Researcher: The target is a protein described as a regulator from the FCB group, possibly just one domain of it, and the binder is a nanobody.

Target: MVSLLEGTVNVPHFEEILTGNPSHEGWPYSEAVRAGDFIFVAGVAAEDEETGQIIGNTIGEQTSKTFDRIAGILRHADADLRDICRVSAHLNNIEDFDEFSAMYATIFHWTPKPTRITRGSALAPGLLLEVECTVYKPR

Starting binder: EVQLVESGGGLVQAGGSLRLFCAASGFTFSNFEMAWLRQAPGKRREWVALIDWRGNTNYADSVKDRFTISRDNAKNTVSLQMNSLKPEDTAIYFCARAGVSRPYLWGQGTQVTVSS

Computed backbone of the complex, before any changes:
């Protein structure tokens, strides 16, 4: 009866944002999804797009790279950083808050600004920052 | 040069066991989450098992309780112990280095064939 159960299961009502990277095939979670007018972006860090090597030695450098990557993901959904309405930032060391916030302010220089929470979190070694965000982009 | 090299594949009868190995070089192995994925003929690639830098593991439902992923940071290896093998486990198995939200790099793969 397994096939009958599969036949009654509805497909989720959200869509994966396809970035053209074949490495997501088979991975257990999406880089980004669209649910109606909202886009949800998974955790992003300062990783080289092709190799995954960590880019940047300071929180400022990693902040810049992280948002460059987020902007790239959003372009696949015809959105950009201006469409972000919520930011959740995770710092490996909360003492980096002021330096993070200074770089962040150079990136989000328009009004209105997204909401933001900043927390200390255990991250993979070498990562100083990881960001997830929510985007409002009506079609 | 960053490399991931899989080994240990082969032909085994259903119910049998195999242990796969992945040798990593060219990066700081202990900093990264590692994964095993597989691709059966004519099928899409699927993840099998993950192990993060702390040693925490996660498994696809289809292999849970039969497969065990482990890592040896001193030897820069990740391994996959596969027990109670089934014909549907037949696939090319790939070792992958993962980043925060996706894999970035994988090896060339090693063939596992489970005969009934």
């Amino acid at each position: 009866m397994v096939s009958l159960l599969e036949g009654t299961v509805n497909v989720p009502h959200f869509e994966e944002i396809l970035t053209g990277n074949p490495s997501h095939e088979g991975w257990p979670y999406s880089e980004a999804v669209r649910a109606g007018d909202f886009i949800f972006v998974a955790g992003v860090a300062a990783e080289d797009e092709e190799t995954g090597q960590i880019i940047g030695n300071t929180i400022g450098e990693q902040t810049s790279k992280t948002f460059d990557r987020i902007a790239g993901i959003l372009r696949h959904a015809d959105a950009d950083l201006r469409d972000i309405c919520r930011v959740s930032a995770h710092l490996n060391n909360i003492e980096d808050f002021d330096e993070f916030s200074a770089m962040y302010a150079t990136i989000f220089h328009w009004t209105p600004k997204p909401t933001r929470i900043t927390r200390g979190s255990a991250l993979a070694p070498g990562l100083l920052l990881e960001v997830e965000c929510t985007v409002y982009k009506p079609r | 040069e960053v490399q991931l090299v899989e080994s240990g594949g082969g032909l085994v009868q259903a119910g049998g066991s195999l242990r796969l190995f992945c040798a990593a070089s060219g990066f700081t192995f202990s900093n990264f989450e590692m994964a095993w994925l597989r691709q059966a003929p004519g099928k899409r690639r699927e993840w099998v098992a993950l192990i993060d830098w702390r040693g925490n593991t996660n498994y696809a439902d289809s292999v849970k309780d039969r497969f065990t992923i482990s890592r040896d940071n001193a030897k820069n290896t990740v391994s996959l112990q596969m027990n109670s093998l089934k014909p549907e486990d037949t696939a090319i198995y790939f070792c992958a280095r993962a980043g925060v939200s996706r894999p970035y790099l994988w090896g060339q793969g090693t063939q596992v064939t489970v005969s009934s």

Where is the site?

Modeller: Mostly on target loops, around Trp27 and from Glu47 to Gln53, with Pro125 and helical Ser23, His24 and Arg69 also involved. Numbering is sequential along each chain, not an antibody scheme. Every structure and outcome here is computed, with none measured in a lab.

Researcher: The starting binder is our reference. What does A35D do in CDR1?

Modeller: It scores far below the reference. Binder Ala35 lies against target Trp27, while the aspartate design has no reliable pose. Burying a charge against that ring is probably costly.

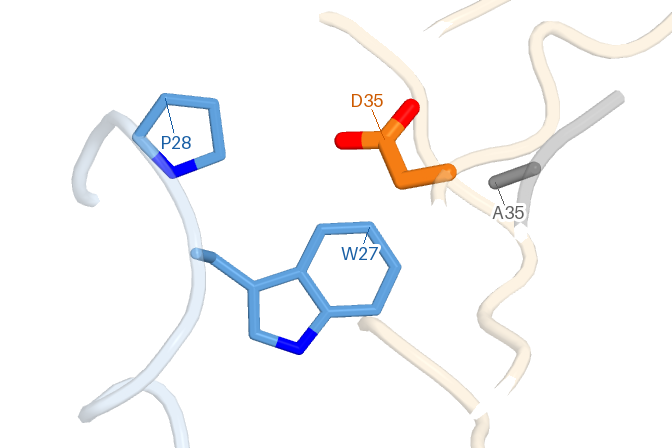
A35D beside target Trp27 and Pro28, with old side chains gray, new ones orange and target residues blue. Only one of the repeated predictions is pictured each time, with dashes for its possible hydrogen bonds; the description keeps to bonds found in a majority of the models.

Researcher: And F27L+A98L+S101Q?

Modeller: The predicted effect is strongly negative, and placement is uncertain. Binder Ala98 touches target Trp27, and binder Ser101 skims target His24 and Glu31. Larger CDR3 residues may crowd them, but no swap is isolated.

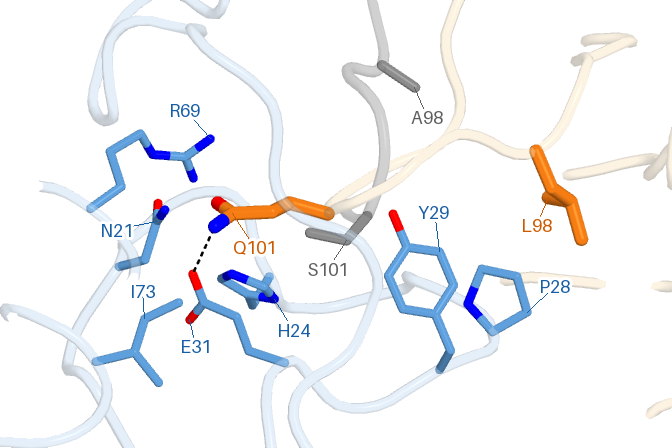
S101Q and A98L with target His24, Tyr29 and Glu31.

Researcher: What about Y104F in CDR3?

Modeller: It ranks about level, so the reference stays. Phenylalanine loses the hydrogen bonds to target Glu47 and Arg69, but still rests on target Glu47, Glu49, Thr51 and Gly52. The ring apparently matters more than the hydroxyl.

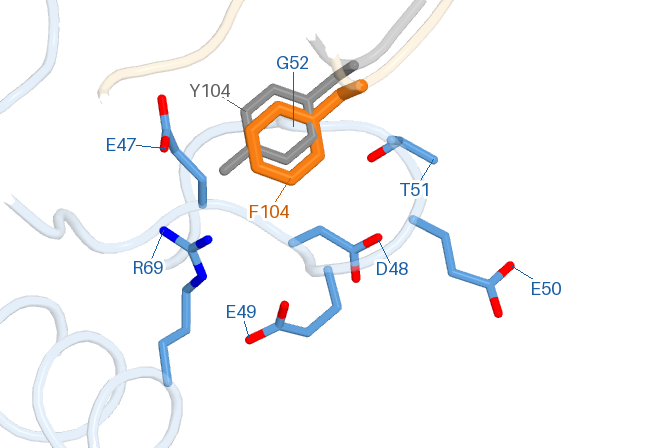
Y104F with target Glu47, Thr51 and Arg69.

Researcher: F27L alone?

Modeller: That is predicted to bind better and becomes the reference. Either CDR1 side chain only grazes target Gln53, so local contacts don't explain the gain. Elsewhere, binder Ser101 gains a hydrogen bond to target Gly43's backbone, while binder Arg102 and Pro103 lose theirs to target Ser23.

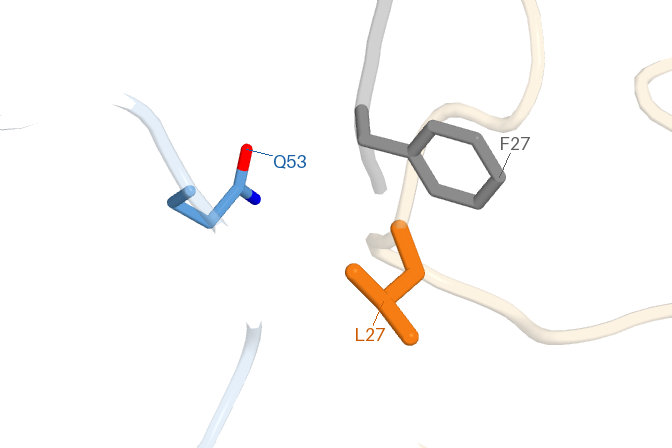
F27L beside target Gln53.

Researcher: Next, R97E+S101N+Y104N?

Modeller: The design ranks much lower, without a dependable pose. In the reference, binder Arg97 and Ser101 hydrogen-bond to the target backbone at Thr51 and Gly43. Losing the Tyr104 ring or adding acid near the target's glutamates could also hurt.

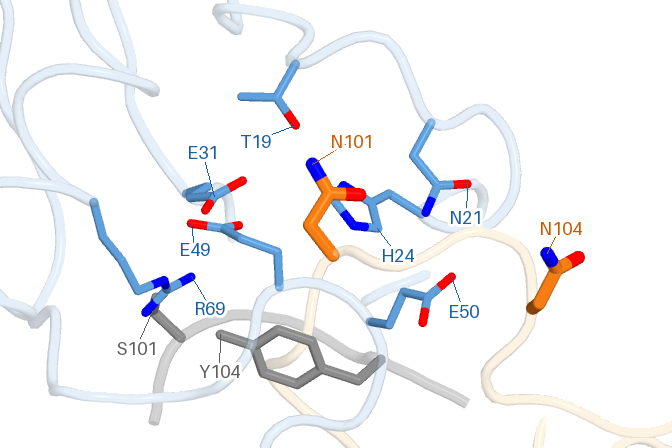
Y104N and S101N laid onto the earlier pose, with target His24, Glu31 and Glu49.

Researcher: How does N31S+A96S+S101R fare?

Modeller: It scores well below the reference and cannot be placed with confidence. Binder Asn31 normally meets target Pro125, and binder Ala96 brushes target Trp27. Arginine may be too long for Ser101's spot, though any swap could contribute.

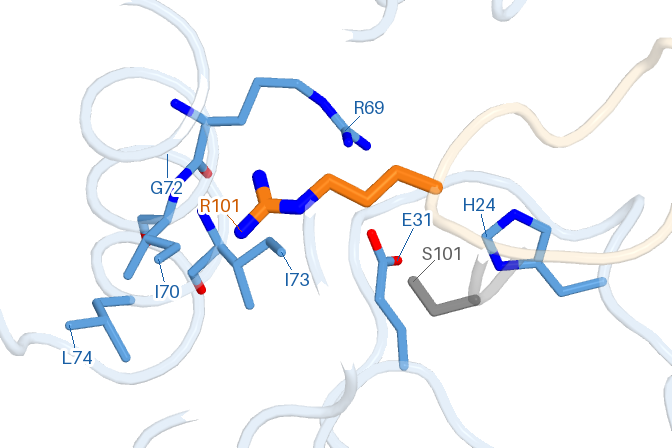
S101R laid onto the earlier pose, with target His24, Glu31 and Arg69.

Researcher: And L27M+F32L+Y104W?

Modeller: Predicted binding is far worse, with no trustworthy arrangement. The reference sets binder Leu27 near target Gln53, and binder Phe32 and Tyr104 against target Gly52. All the swaps reshape that patch, so their effects are inseparable.

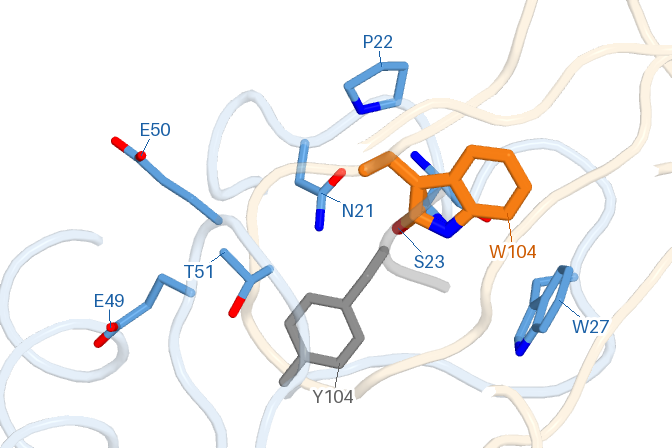
Y104W with target Ser23, Glu49 and Thr51.

Researcher: What happens with F32S+R97Q+Y104D?

Modeller: The predicted effect is sharply negative, leaving the pose unresolved. The binder gives up the rings lying on target Gly52 and the arginine bonded to target Thr51. Lost surface and added acid are both plausible causes.

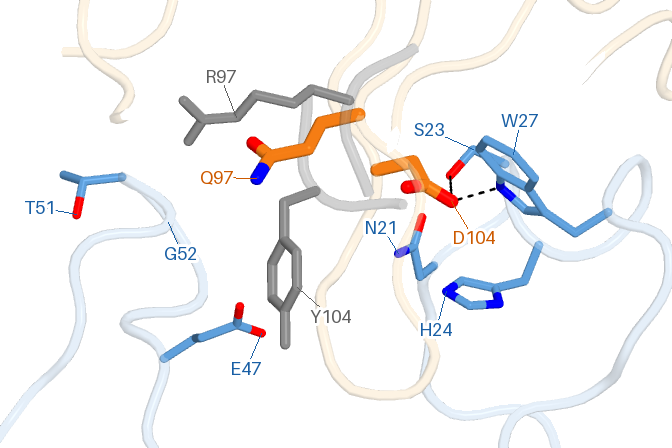
Y104D and R97Q with target Glu47, Thr51 and Gly52.

Researcher: G99N+Y104F+L105P?

Modeller: It ranks far lower, and no convincing pose emerges. Binder Gly99 sits near target Tyr29, and binder Leu105 near target Glu50. Since Y104F was neutral earlier, I suspect the other swaps, which restrict the CDR3 backbone.

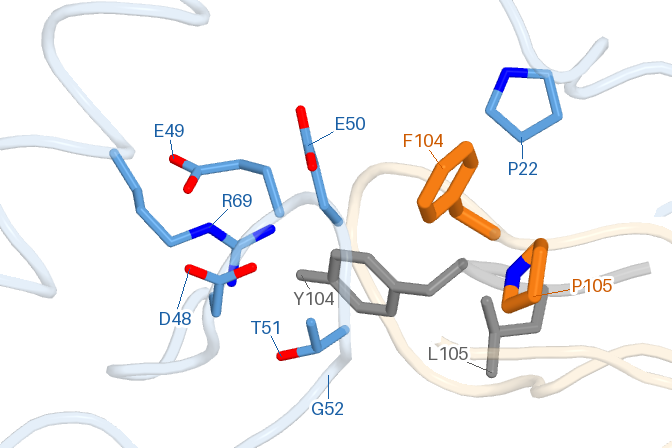
Y104F and L105P with target Glu49, Glu50 and Thr51.

Researcher: What about N31G+A96D+S101K?

Modeller: This scores far below the reference, its placement unclear. It removes the binder side chain touching target Pro125, puts charge near target Trp27, and replaces the serine bonded to target Gly43. Any of these might be responsible.

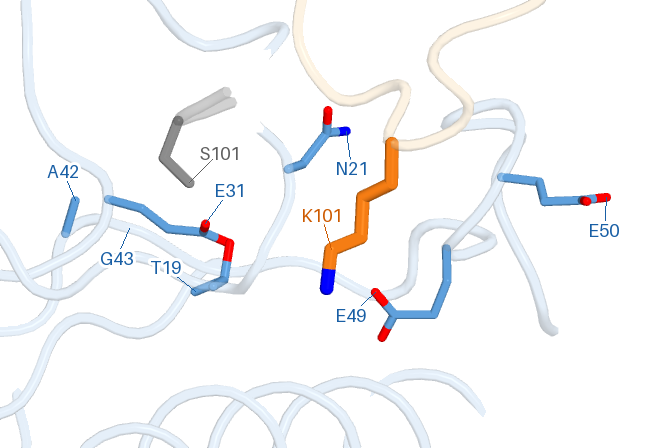
S101K laid onto the earlier pose, with target Glu31, Ala42 and Gly43.

Researcher: And L50I in CDR2?

Modeller: It is predicted to bind worse. Leucine contacts target Trp27 and Pro28, whereas isoleucine keeps only Pro28, and binder Ser101 loses its bond to target Gly43. Branching nearer the backbone seems to shorten the reach toward the tryptophan.

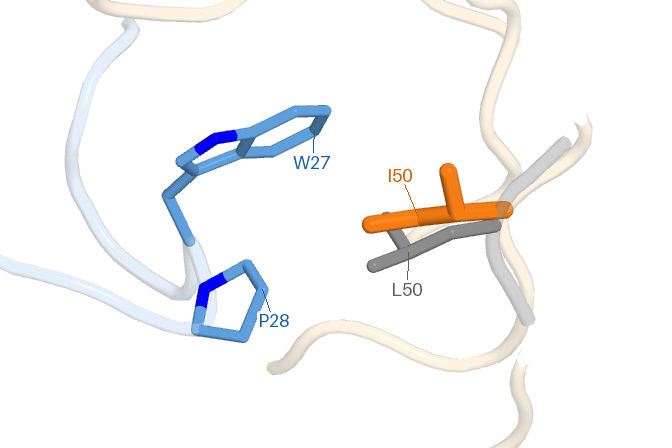
L50I with target Trp27 and Pro28.

Researcher: Y104D by itself?

Modeller: That ranks much lower, with no credible pose. Tyrosine covers target Glu47 and Glu49 through Gly52. Aspartate offers less surface and is probably repelled by those glutamates.

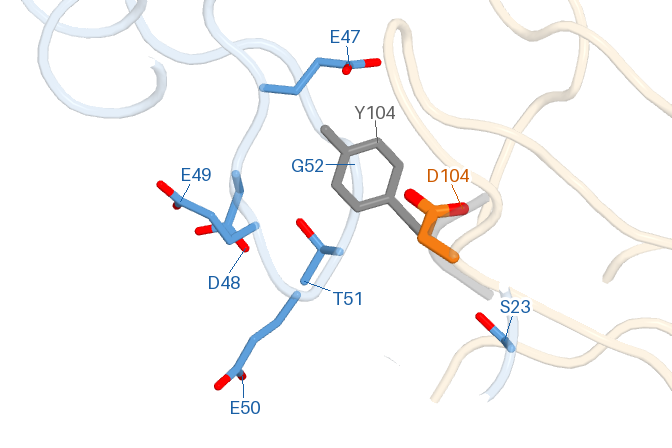
Y104D with target Glu47, Glu49 and Glu50.

Researcher: How about F32L+R97G+P103G?

Modeller: It scores above the reference and replaces it. Binder Pro103 leaned on target His24 and Trp27; glycine instead makes backbone hydrogen bonds to target Asn21 and His24. Binder Leu32 only skims target Gly52, Gly97 lacks the bond to target Thr51, and Tyr104 loses its bond to target Arg69. Meanwhile binder Thr28, Glu33 and Arg45 gain contacts with target Gln53, Trp27 and Pro22, respectively. A more flexible CDR3 may settle better, but no single swap can be credited.

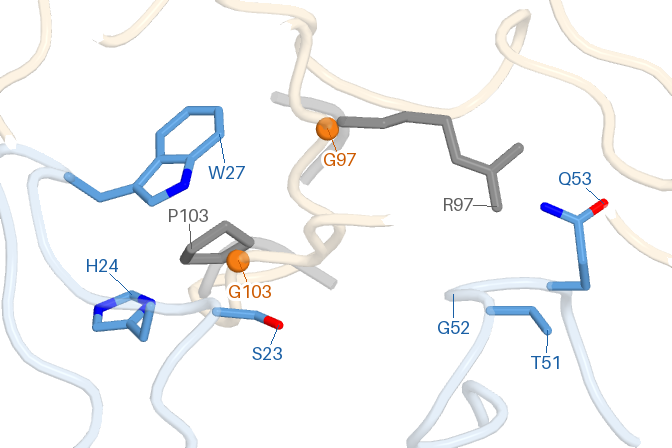
P103G and R97G with target His24, Trp27 and Thr51.

Researcher: Now Y104H?

Modeller: The predicted effect is heavily negative. Histidine loses tyrosine's hydrogen bond to target Glu47 and its cover of Glu50 and Gly52, though it bonds to target Ser23 and Glu49. Binder Asn31 and Leu37 also leave target Pro125 and Trp27. A smaller, more polar ring apparently seats the binder less well.

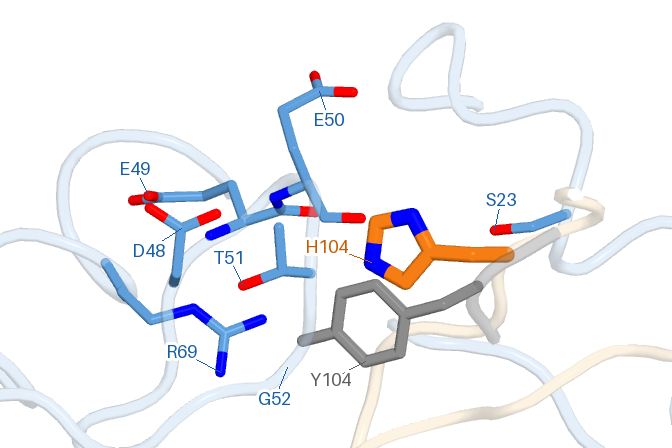
Y104H with target Ser23, Glu49 and Thr51.

Researcher: A96W+A98I+Y104T?

Modeller: The design ranks far lower and lacks a reliable pose. Both binder alanines touch target Trp27, where extra bulk may clash, but the simultaneous loss of the Tyr104 ring clouds the cause.

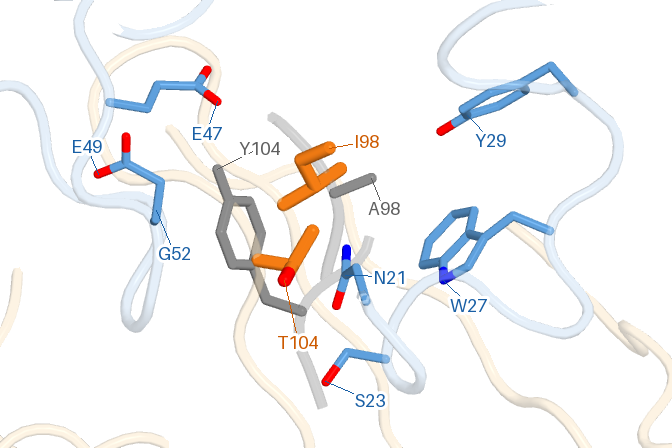
Y104T and A98I laid onto the earlier pose, with target Trp27, Tyr29 and Glu47.

Researcher: And S30F+G97L+S101T?

Modeller: Binding is predicted to be much worse, and the pose is uncertain. Binder Ser30, Gly97 and Ser101 lie lightly against target Pro125, Trp27 and Gly43, respectively. All grow, and light contact need not mean spare room.

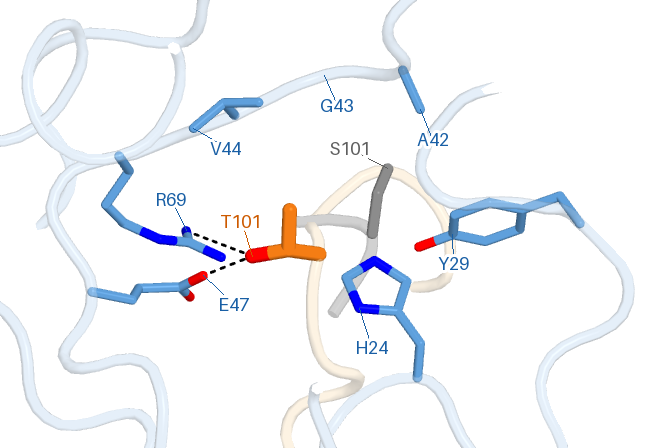
S101T with target His24, Tyr29 and Gly43.

Researcher: What does L27M+A96P+G103N do?

Modeller: It scores far below the reference. Binder Met27 and Pro96 keep the contacts with target Gln53 and Trp27. Binder Asn103 trades glycine's bond to target His24 for bonds to Ser23, while binder Thr28, Glu33 and Arg45 lose contacts with target Gln53, Trp27 and Glu25. That suggests a shifted fit, without identifying the cause.

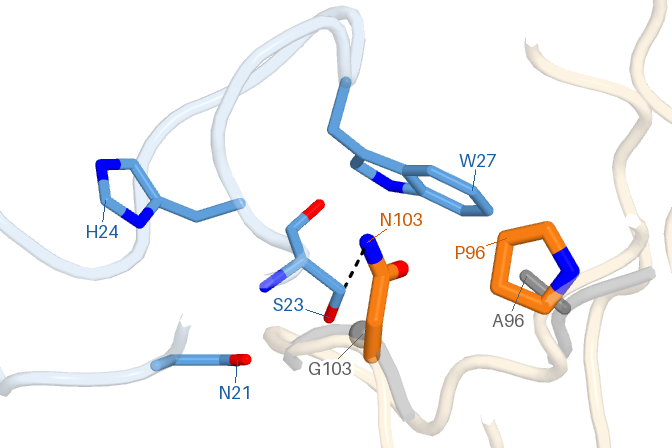
G103N and A96P with target Asn21, Ser23, His24 and Trp27.

Researcher: T28I+G97L+S101F?

Modeller: It ranks much lower, with no dependable placement. Binder Thr28 bonds to target Gln53 through its backbone, which isoleucine could also do. Crowding at binder positions 97 and 101, near target Trp27 and His24, seems likelier but is unproven.

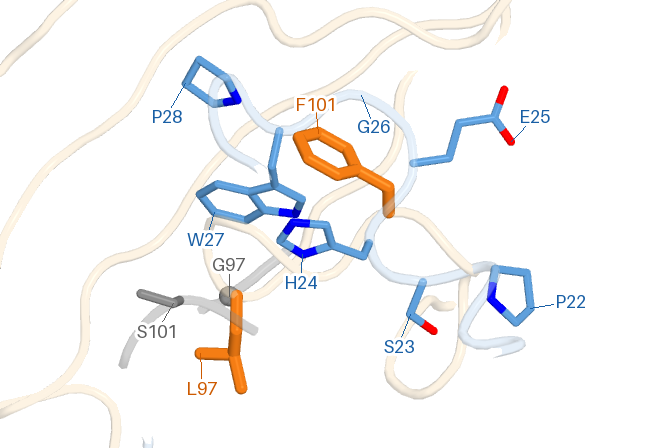
S101F and G97L laid onto the earlier pose, with target Ser23, His24 and Trp27.

Researcher: Which design is best overall?

Modeller: The one carrying F27L+F32L+R97G+P103G. It is predicted to bind far better than the start, with moderate confidence in its interface.

Final binder: EVQLVESGGGLVQAGGSLRLFCAASGLTFSNLEMAWLRQAPGKRREWVALIDWRGNTNYADSVKDRFTISRDNAKNTVSLQMNSLKPEDTAIYFCAGAGVSRGYLWGQGTQVTVSS

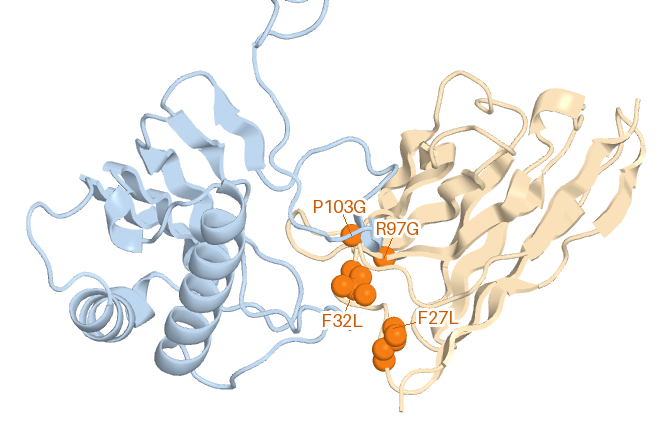
The final complex, with the target pale blue, the binder pale orange and side chains differing from the start as orange spheres.

Researcher: So what does this target want?

Modeller: The predictions favor a snug, largely nonpolar seat for target Trp27, made from binder Ala35, Leu37, Leu50, Ala96 and Ala98. They favor tyrosine, or possibly phenylalanine, at binder position 104, against target Glu49 through Gly52. Binder Trp53 on target Pro125, Val100 on target Gly43 and Arg102 paired with target Glu31 also carry the modelled interface, though none was varied.

Leucine at binder position 27 helps, and glycines at 97 and 103 help as a package with Leu32. The predictions argue against aspartate at binder position 35, isoleucine at 50, and aspartate or histidine at 104. Keeping binder positions 96, 98 and 101 small also looks prudent, although that evidence comes only from combined swaps.